# Shaping a nanobody against sirohydrochlorin cobaltochelatase

The target is sirohydrochlorin cobaltochelatase from Pseudomonadota, an enzyme that inserts cobalt into a precursor of vitamin B12. The site spans a strand, a neighboring helix and nearby loops. All structures and binding effects here come from computation rather than measurement.

Target sequence: MTHDRAVVLFGHGARDPAWAQPMERVRDTLRALAPELGVELAFLEFLAPTLDEAIDALVAHGARRIVIVPMFIARGGHLKNDLPKLVAAACERHPGCEIVQVLAVGEAEPVVAAMASYARQCAMEGDG

Starting nanobody, the first lead: QVQLVESGGGPVEAGGSLRLSCAASGRTSSYFAMAWFRQAPGKEREFLSVLNFSSDTVSIADSVKGRFTMSRDPAKITVYLQMNGLKPEDTAVYYCAAARGFSYRLYGLPENYDDWGQGTQVTVSS

Structure prediction before any mutation:
Amino acid sequence: MTHDRAVVLFGHGARDPAWAQPMERVRDTLRALAPELGVELAFLEFLAPTLDEAIDALVAHGARRIVIVPMFIARGGHLKNDLPKLVAAACERHPGCEIVQVLAVGEAEPVVAAMASYARQCAMEGDG
Amino acid sequence: QVQLVESGGGPVEAGGSLRLSCAASGRTSSYFAMAWFRQAPGKEREFLSVLNFSSDTVSIADSVKGRFTMSRDPAKITVYLQMNGLKPEDTAVYYCAAARGFSYRLYGLPENYDDWGQGTQVTVSS
């Protein structure tokens, strides 16, 4: 259906479709938390859709605001160089839609805290 | 609750220098970018500079290029505005602003920033 606001969960991709399963779980969880949002996956390589394809489809279905959430643990060349160019180009293609980028999940403080908590829990379970 | 707190303003003689800082206080926020604006009496807020935390790049407005530079503290969400060669026309309230989501085309518009500091006064005397 149509959603005025949308989120694209953007990952690198891999030839094996199973690579995307954790992202699919995030997508499904977010859709349940916020059914008013359009939530789609997109990939840099190997898997469909690409970032451009996901954005173009969301705008065609009514999105007026799209947030790009990079699903990366660390800053790399793709996050620093490639993604800004792709998002800027999408902004130019869709002047009637606000398209914004946020920090990659690995740099978001709530995610850092969750990963640390998980690691701590794993370290404590093995006391035998 | 995140609060942005500017400091480092005050009176300065023309030709002098000031360094402004802006720190996030309270609950930590995941900002994509932080920016400096200023507002002189009776004028609109003017974009000065923005730092993109994801790419570590800075954009500076032409009106202050060569005199103002922007930097960050790598250990925390704190940004600085170094102002050199200050002129009486630089007299204004200086604001820091922050965005969790960032439009690359519209980075100079105040509406693109989610959080704002209270401002710090810079007064440049001749």

Numbering is sequential along each chain, not by antibody convention. Mutated positions are always the binder's, and the residues they touch are the target's.

## Trial 1

The mutations are Y to H at position 31 in CDR1 and, in CDR3, G to L at 101, F to Y at 102 and Y to R at 104. Binder Y31 and G101 only graze the target, while F102 pairs backbones with target Q101. Y104 hydrogen-bonds to Q101 and packs against it and helix residues P84, V87 and A88.

The set is predicted to impair binding severely. No reliable pose emerges, perhaps because charged arginine suits that nonpolar helix face poorly.

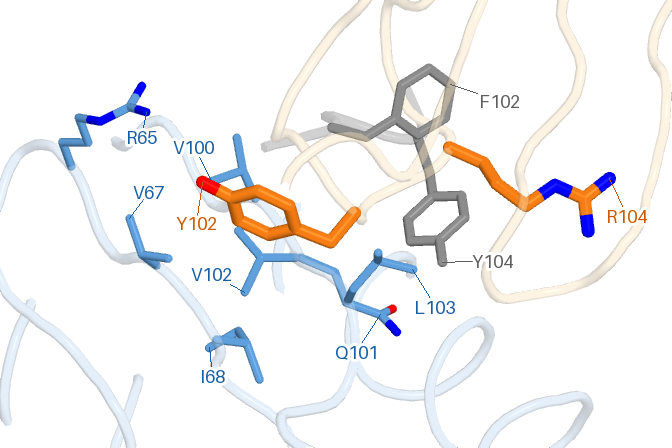
Y to R at 104 and F to Y at 102, overlaid on the earlier pose near target V100 to L103, with old side chains gray, new ones orange and target residues blue. In every panel, a dashed line is a polar contact in that particular model; the description keeps to bonds found in a majority of the models.

## Trial 2

D to E at position 56 lengthens a CDR2 side chain salt-bridged to target R75, and F to W at 102 enlarges the residue paired with Q101.

Affinity is expected to be sharply reduced. The nanobody cannot be placed reliably, leaving the cause unclear.

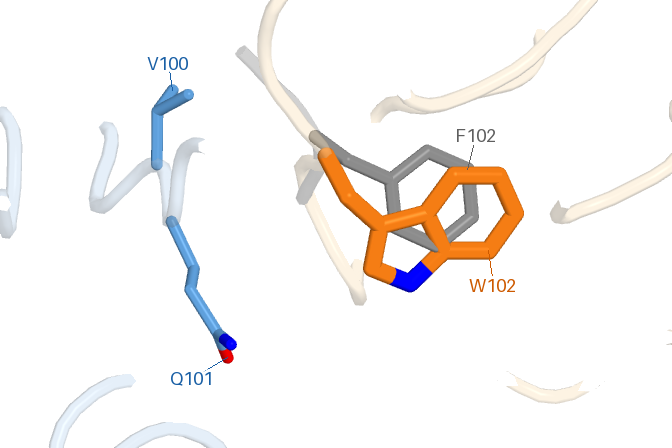
F to W at 102, beside target V100 and Q101.

## Trial 3

D to E at position 56, the partner of target R75, now accompanies G to A at 101, which brushes V100 to V102.

This pair is predicted to improve binding and becomes the current lead. Binder E56 forms salt bridges with R75 and K80, and A101 packs against V100. Longer reach and an added methyl group may both help.

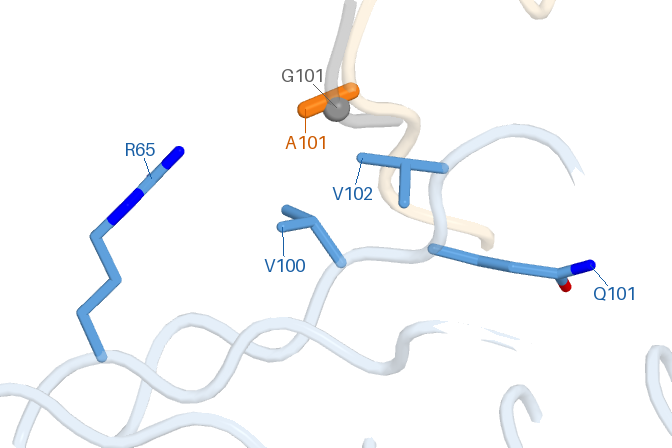
G to A at 101, near target V100, Q101 and V102.

## Trial 4

F to L at position 102 alters the residue paired with target Q101. R to H at 105 replaces an arginine that rests on P95 and hydrogen-bonds to its backbone.

The result is computed to be unfavorable. The pairing survives, but binder H105 lies against C91 without that hydrogen bond, and Y104 loses its packing on P84 and V87. Histidine may be too short to reach the loop.

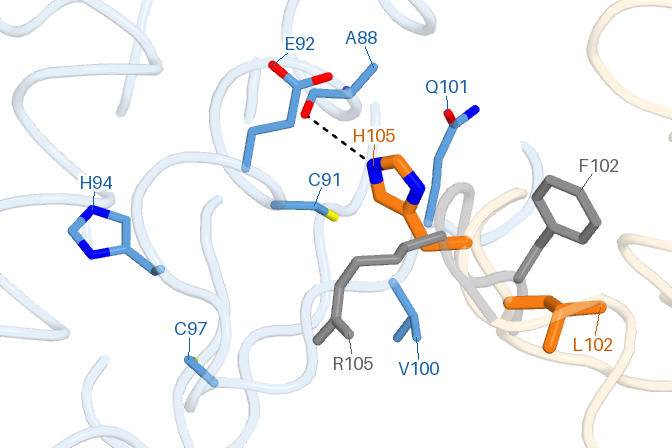
R to H at 105 and F to L at 102, with target C91, H94, C97 and Q101.

## Trial 5

S to A at position 55 changes a CDR2 residue lying against target K80. L to S at 106 changes one with no lasting contact.

Together they are predicted to boost binding, and both enter the current lead. Binder A55 packs on P84, a plausible nonpolar match, though E56 loses its salt bridges. S106 still has no stable partner, so the contacts explain little.

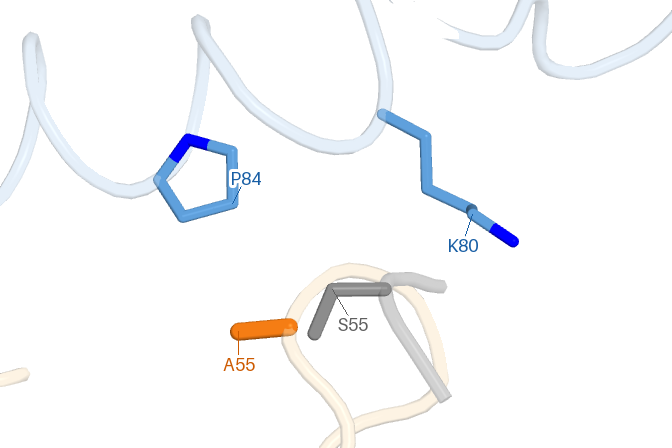
S to A at 55, beside target K80 and P84.

## Trial 6

T to V at position 28 and Y to T at 31 alter glancing CDR1 contacts. Y to Q at 104 removes the ring on the target helix, and R to Q at 105 replaces a hydrogen-bond donor to the C91 and C97 backbones.

A large reduction in affinity is expected, and no dependable pose is found. The CDR3 mutations are the likelier cause, since they replace more substantial contacts.

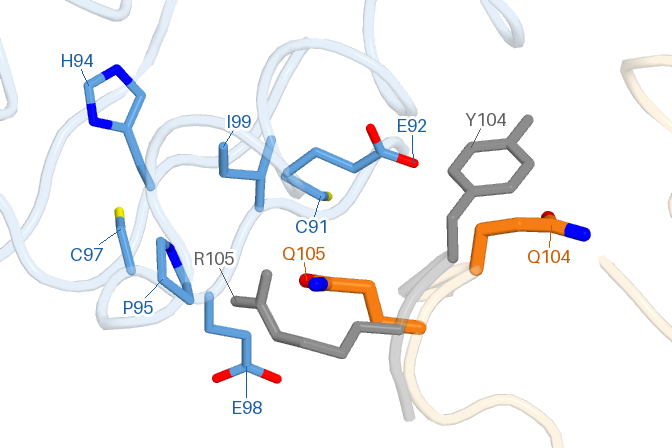
R to Q at 105 and Y to Q at 104, near target C91, P95, C97 and I99.

## Trial 7

The mutations are S to E at position 30, F to H at 32, F to L at 53 and F to W at 102. Binder F32 covers target Q101 to L103, while S30, F53 and F102 make backbone-mediated hydrogen bonds with E109, R75 and Q101, respectively.

Binding is predicted to diminish greatly. Those bonds persist, but binder H32 gives up V102, and A101 slips off V100. Thinner nonpolar packing may contribute.

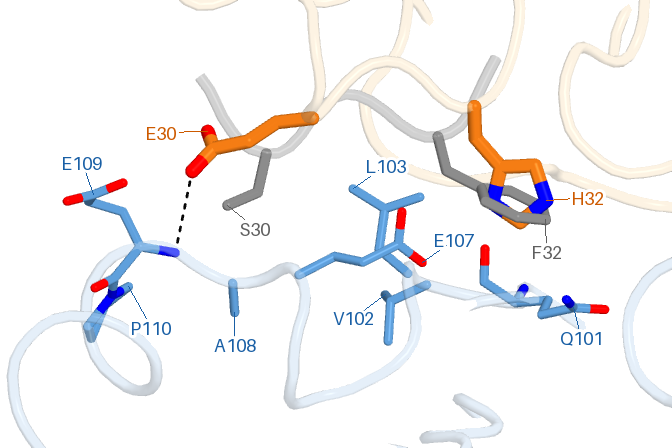
F to H at 32 and S to E at 30, near target Q101 to L103 and E109.

## Trial 8

S to E at position 30 and F to L at 53, hydrogen-bonded to target E109 and R75, are tried by themselves.

They are computed to be strongly unfavorable, so this pair suffices for a large loss. Both bonds remain, but binder A101 leaves V100 and Y104 leaves A88. The contacts do not reveal which mutation is responsible.

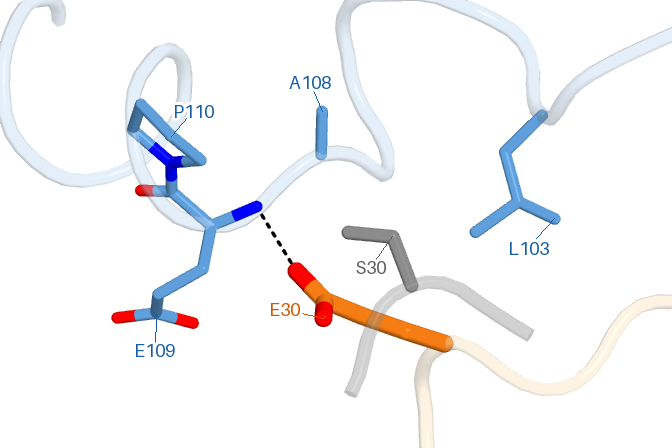
S to E at 30, beside target L103 and E109.

## Trial 9

S to R at position 30 replaces the partner of target E109. In CDR3, S to Y at 103, Y to W at 104 and R to L at 105 alter residues touching the strand, helix and P95 loop, respectively.

The combination is predicted to impair binding. Binder Y103 and W104 pack broadly, and R30 forms a salt bridge with E107. However, R30 sits near the positive R75, and L105 lacks arginine's hydrogen bonds to C91 and C97, which may outweigh the gains.

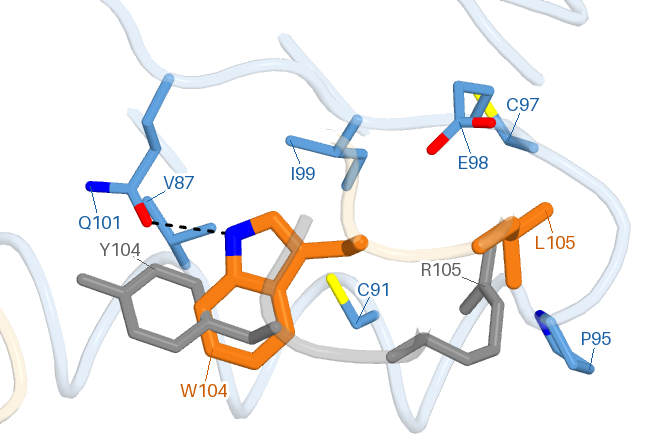
Y to W at 104 and R to L at 105, among target V87, C91, E98 and I99.

## Trial 10

R to K at position 100 changes a residue skimming target Q101 and V102, and F to W at 102 changes the one paired with Q101.

These are expected to reduce affinity markedly. Both positions keep their contacts, and binder E56 regains its K80 salt bridge, so the loss is unexplained.

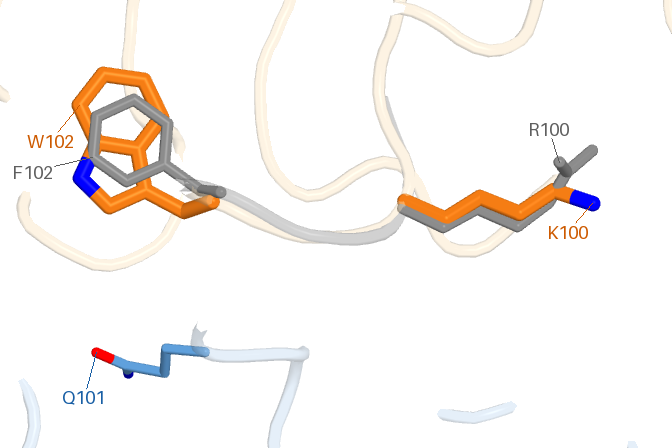
F to W at 102 and R to K at 100, with target Q101.

## Trial 11

S to G at position 29, Y to M at 31, R to Y at 100 and S to N at 103 all affect residues that touch the target only lightly.

The set is predicted to diminish binding. Binder N103 packs on V100, and A55 shifts from P84 to K80, but no clear cause stands out.

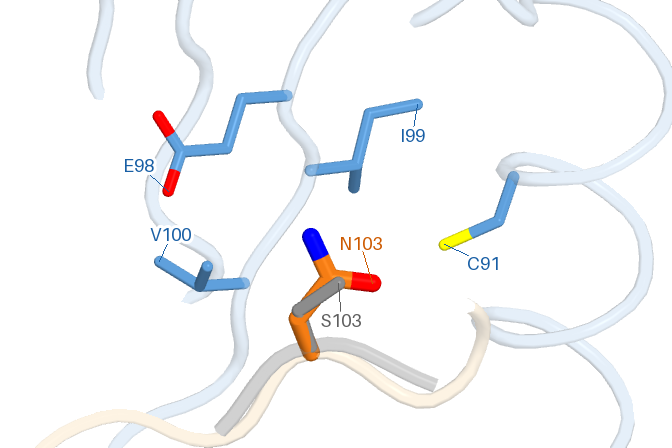
S to N at 103, near target E98, I99 and V100.

## Trial 12

The mutations are S to E at position 30, Y to I at 31, S to V at 54 and F to W at 102. Binder S30 hydrogen-bonds to target E109, Y31 grazes L103, S54 brushes K80, P84 and Q101, and F102 pairs with Q101.

Affinity is expected to be greatly enhanced, and all four join the current lead. Binder V54 packs on R75 and L79, E56 forms a salt bridge with K80, and A101 moves onto V102. E30 and I31 make only faint contact, and W102 keeps the pairing.

Valine's nonpolar fit is a plausible reason, though it is not tested alone. E30 and W102 both appeared in unfavorable variants, so their effects may depend on their neighbors.

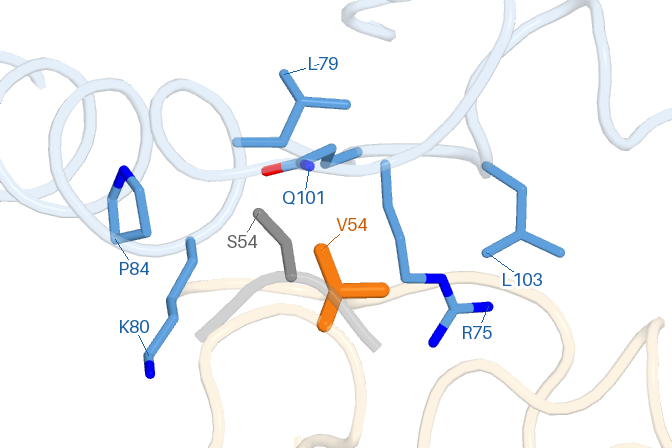
S to V at 54, with target R75, L79, K80 and P84.

## Trial 13

E to N at position 56 removes the charge facing target K80. Y to F at 104 removes the hydroxyl from a residue hydrogen-bonded to Q101.

The pair is predicted to impair binding heavily, and no trustworthy pose remains. Either polar interaction could matter.

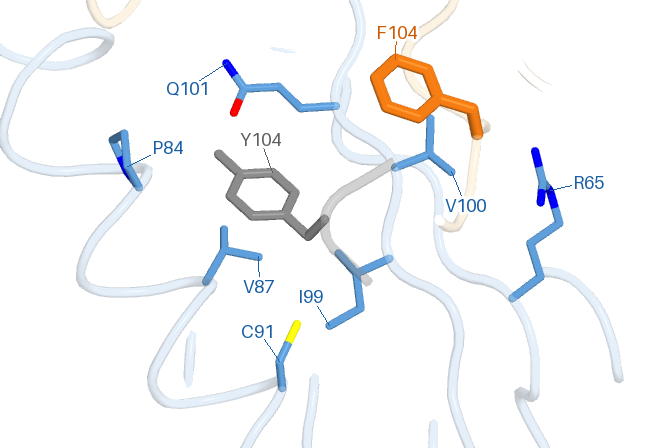
Y to F at 104, overlaid on the earlier pose near target P84, V87, I99 and Q101.

## Trial 14

E to I at position 30 changes a faint contact with target L103, and F to L at 32 replaces the ring on Q101 to L103. Y to E at 104 alters the residue between helix and strand, while S to T at 106 alters a hydrogen-bond partner of E98.

This is computed to be highly unfavorable, with no convincing pose. Placing a charge against P84, V87 and I99 is probably costly.

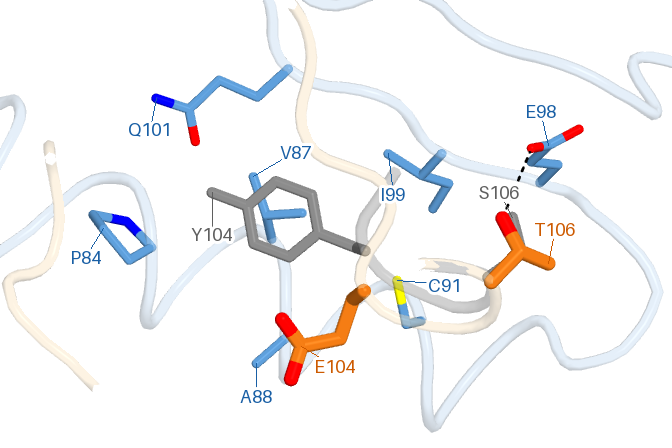
Y to E at 104 and S to T at 106, near target P84, V87, E98 and I99.

## Trial 15

E to D at position 56 shortens the partner of target K80, and R to T at 100 replaces a residue grazing L103.

A steep reduction in affinity is expected. Neither new residue holds a lasting contact, possibly because aspartate falls short of K80.

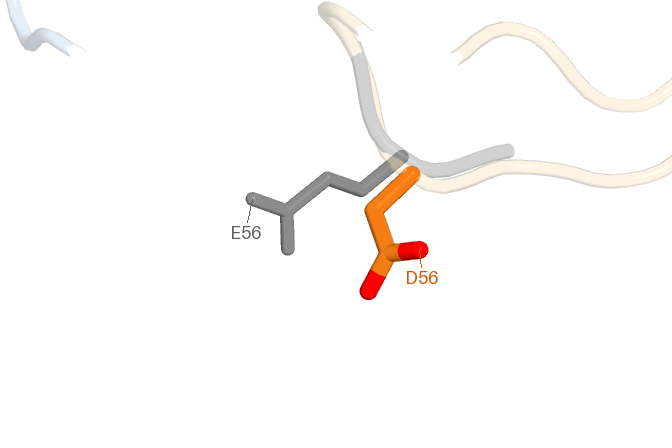
E to D at 56, with the old binder overlaid on the new pose and no target residue near enough to draw.

## Trial 16

F to L at position 32 and V to D at 54 replace residues packed on target Q101 to L103 and on R75 and L79. S to R at 103 changes a light strand contact, and S to L at 106 removes the hydroxyl bonded to E98.

Binding is predicted to diminish drastically, and the pose becomes uncertain. Aspartate may suit L79 poorly despite the nearby arginine.

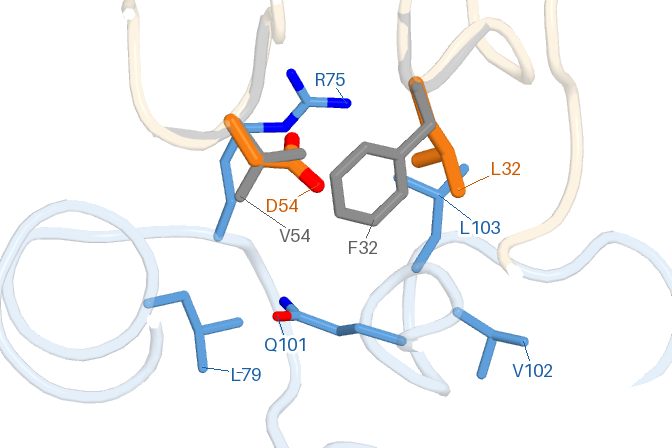
V to D at 54 and F to L at 32, overlaid on the earlier pose near target R75, L79 and Q101 to L103.

## Trial 17

F to D at position 32 and S to D at 103 put acids where the binder covered or brushed the target's strand region. R to N at 105 and S to V at 106 replace hydrogen-bond partners of the C91, H94 and C97 backbones and of E98.

The set is computed to be very unfavorable and yields no credible pose. Lost packing, lost hydrogen bonds and repulsion from E98 could all contribute.

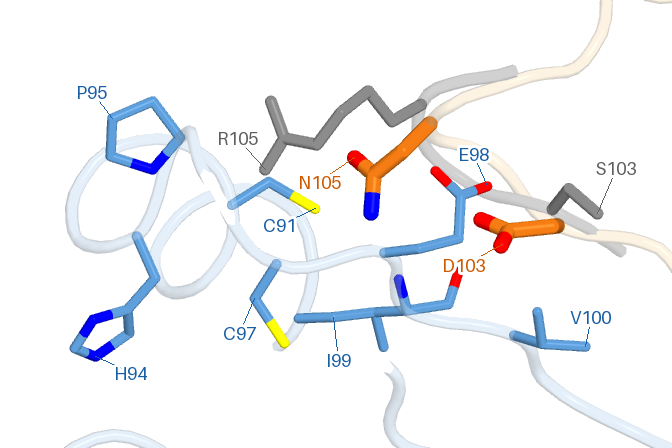
R to N at 105 and S to D at 103, overlaid on the earlier pose near target C91, H94, C97 and E98.

## Trial 18

E to Y at position 56 replaces the acid salt-bridged to target K80, and W to L at 102 shrinks the residue paired with Q101.

They are predicted to impair binding substantially. The pairing holds and binder Y56 still packs on K80, but the salt bridge is gone, which may explain part of the loss.

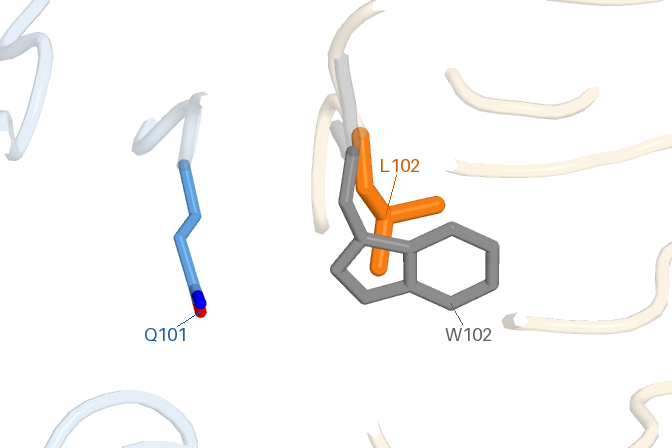
W to L at 102, beside target Q101.

## What the target wants

The best design comes from trial 12 and retains the mutations of trials 3 and 5. It has a confidently modelled interface and is predicted to bind far better than the start.

Final sequence: QVQLVESGGGPVEAGGSLRLSCAASGRTSEIFAMAWFRQAPGKEREFLSVLNFVAETVSIADSVKGRFTMSRDPAKITVYLQMNGLKPEDTAVYYCAAARAWSYRSYGLPENYDDWGQGTQVTVSS

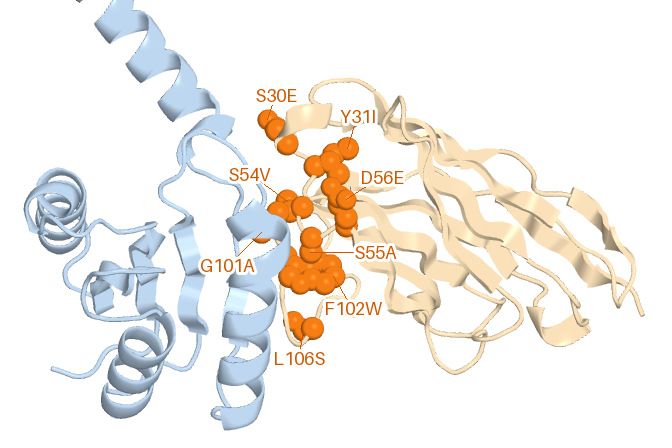
The final complex, with the target pale blue, the binder pale orange and side chains that differ from the start as orange spheres.

The predictions favor a CDR3 lying along the target strand. Binder A101 offers a small nonpolar contact to V102, and an aromatic residue at 102 pairs its backbone with Q101. Tyrosine at 104 packs on P84, V87 and I99 while hydrogen-bonding to Q101. Arginine at 105 reaches the backbones of C91, H94 and C97, and serine at 106 hydrogen-bonds to E98.

Elsewhere, they favor phenylalanine at 32 over target Q101 to L103, a compact nonpolar residue at 54 against R75 and L79, and glutamate at 56 facing K80.

They argue against charge at 32, 54 or 104, shorter residues at 105, and removing the acid at 56. Because every trial combines mutations, these preferences remain inferences.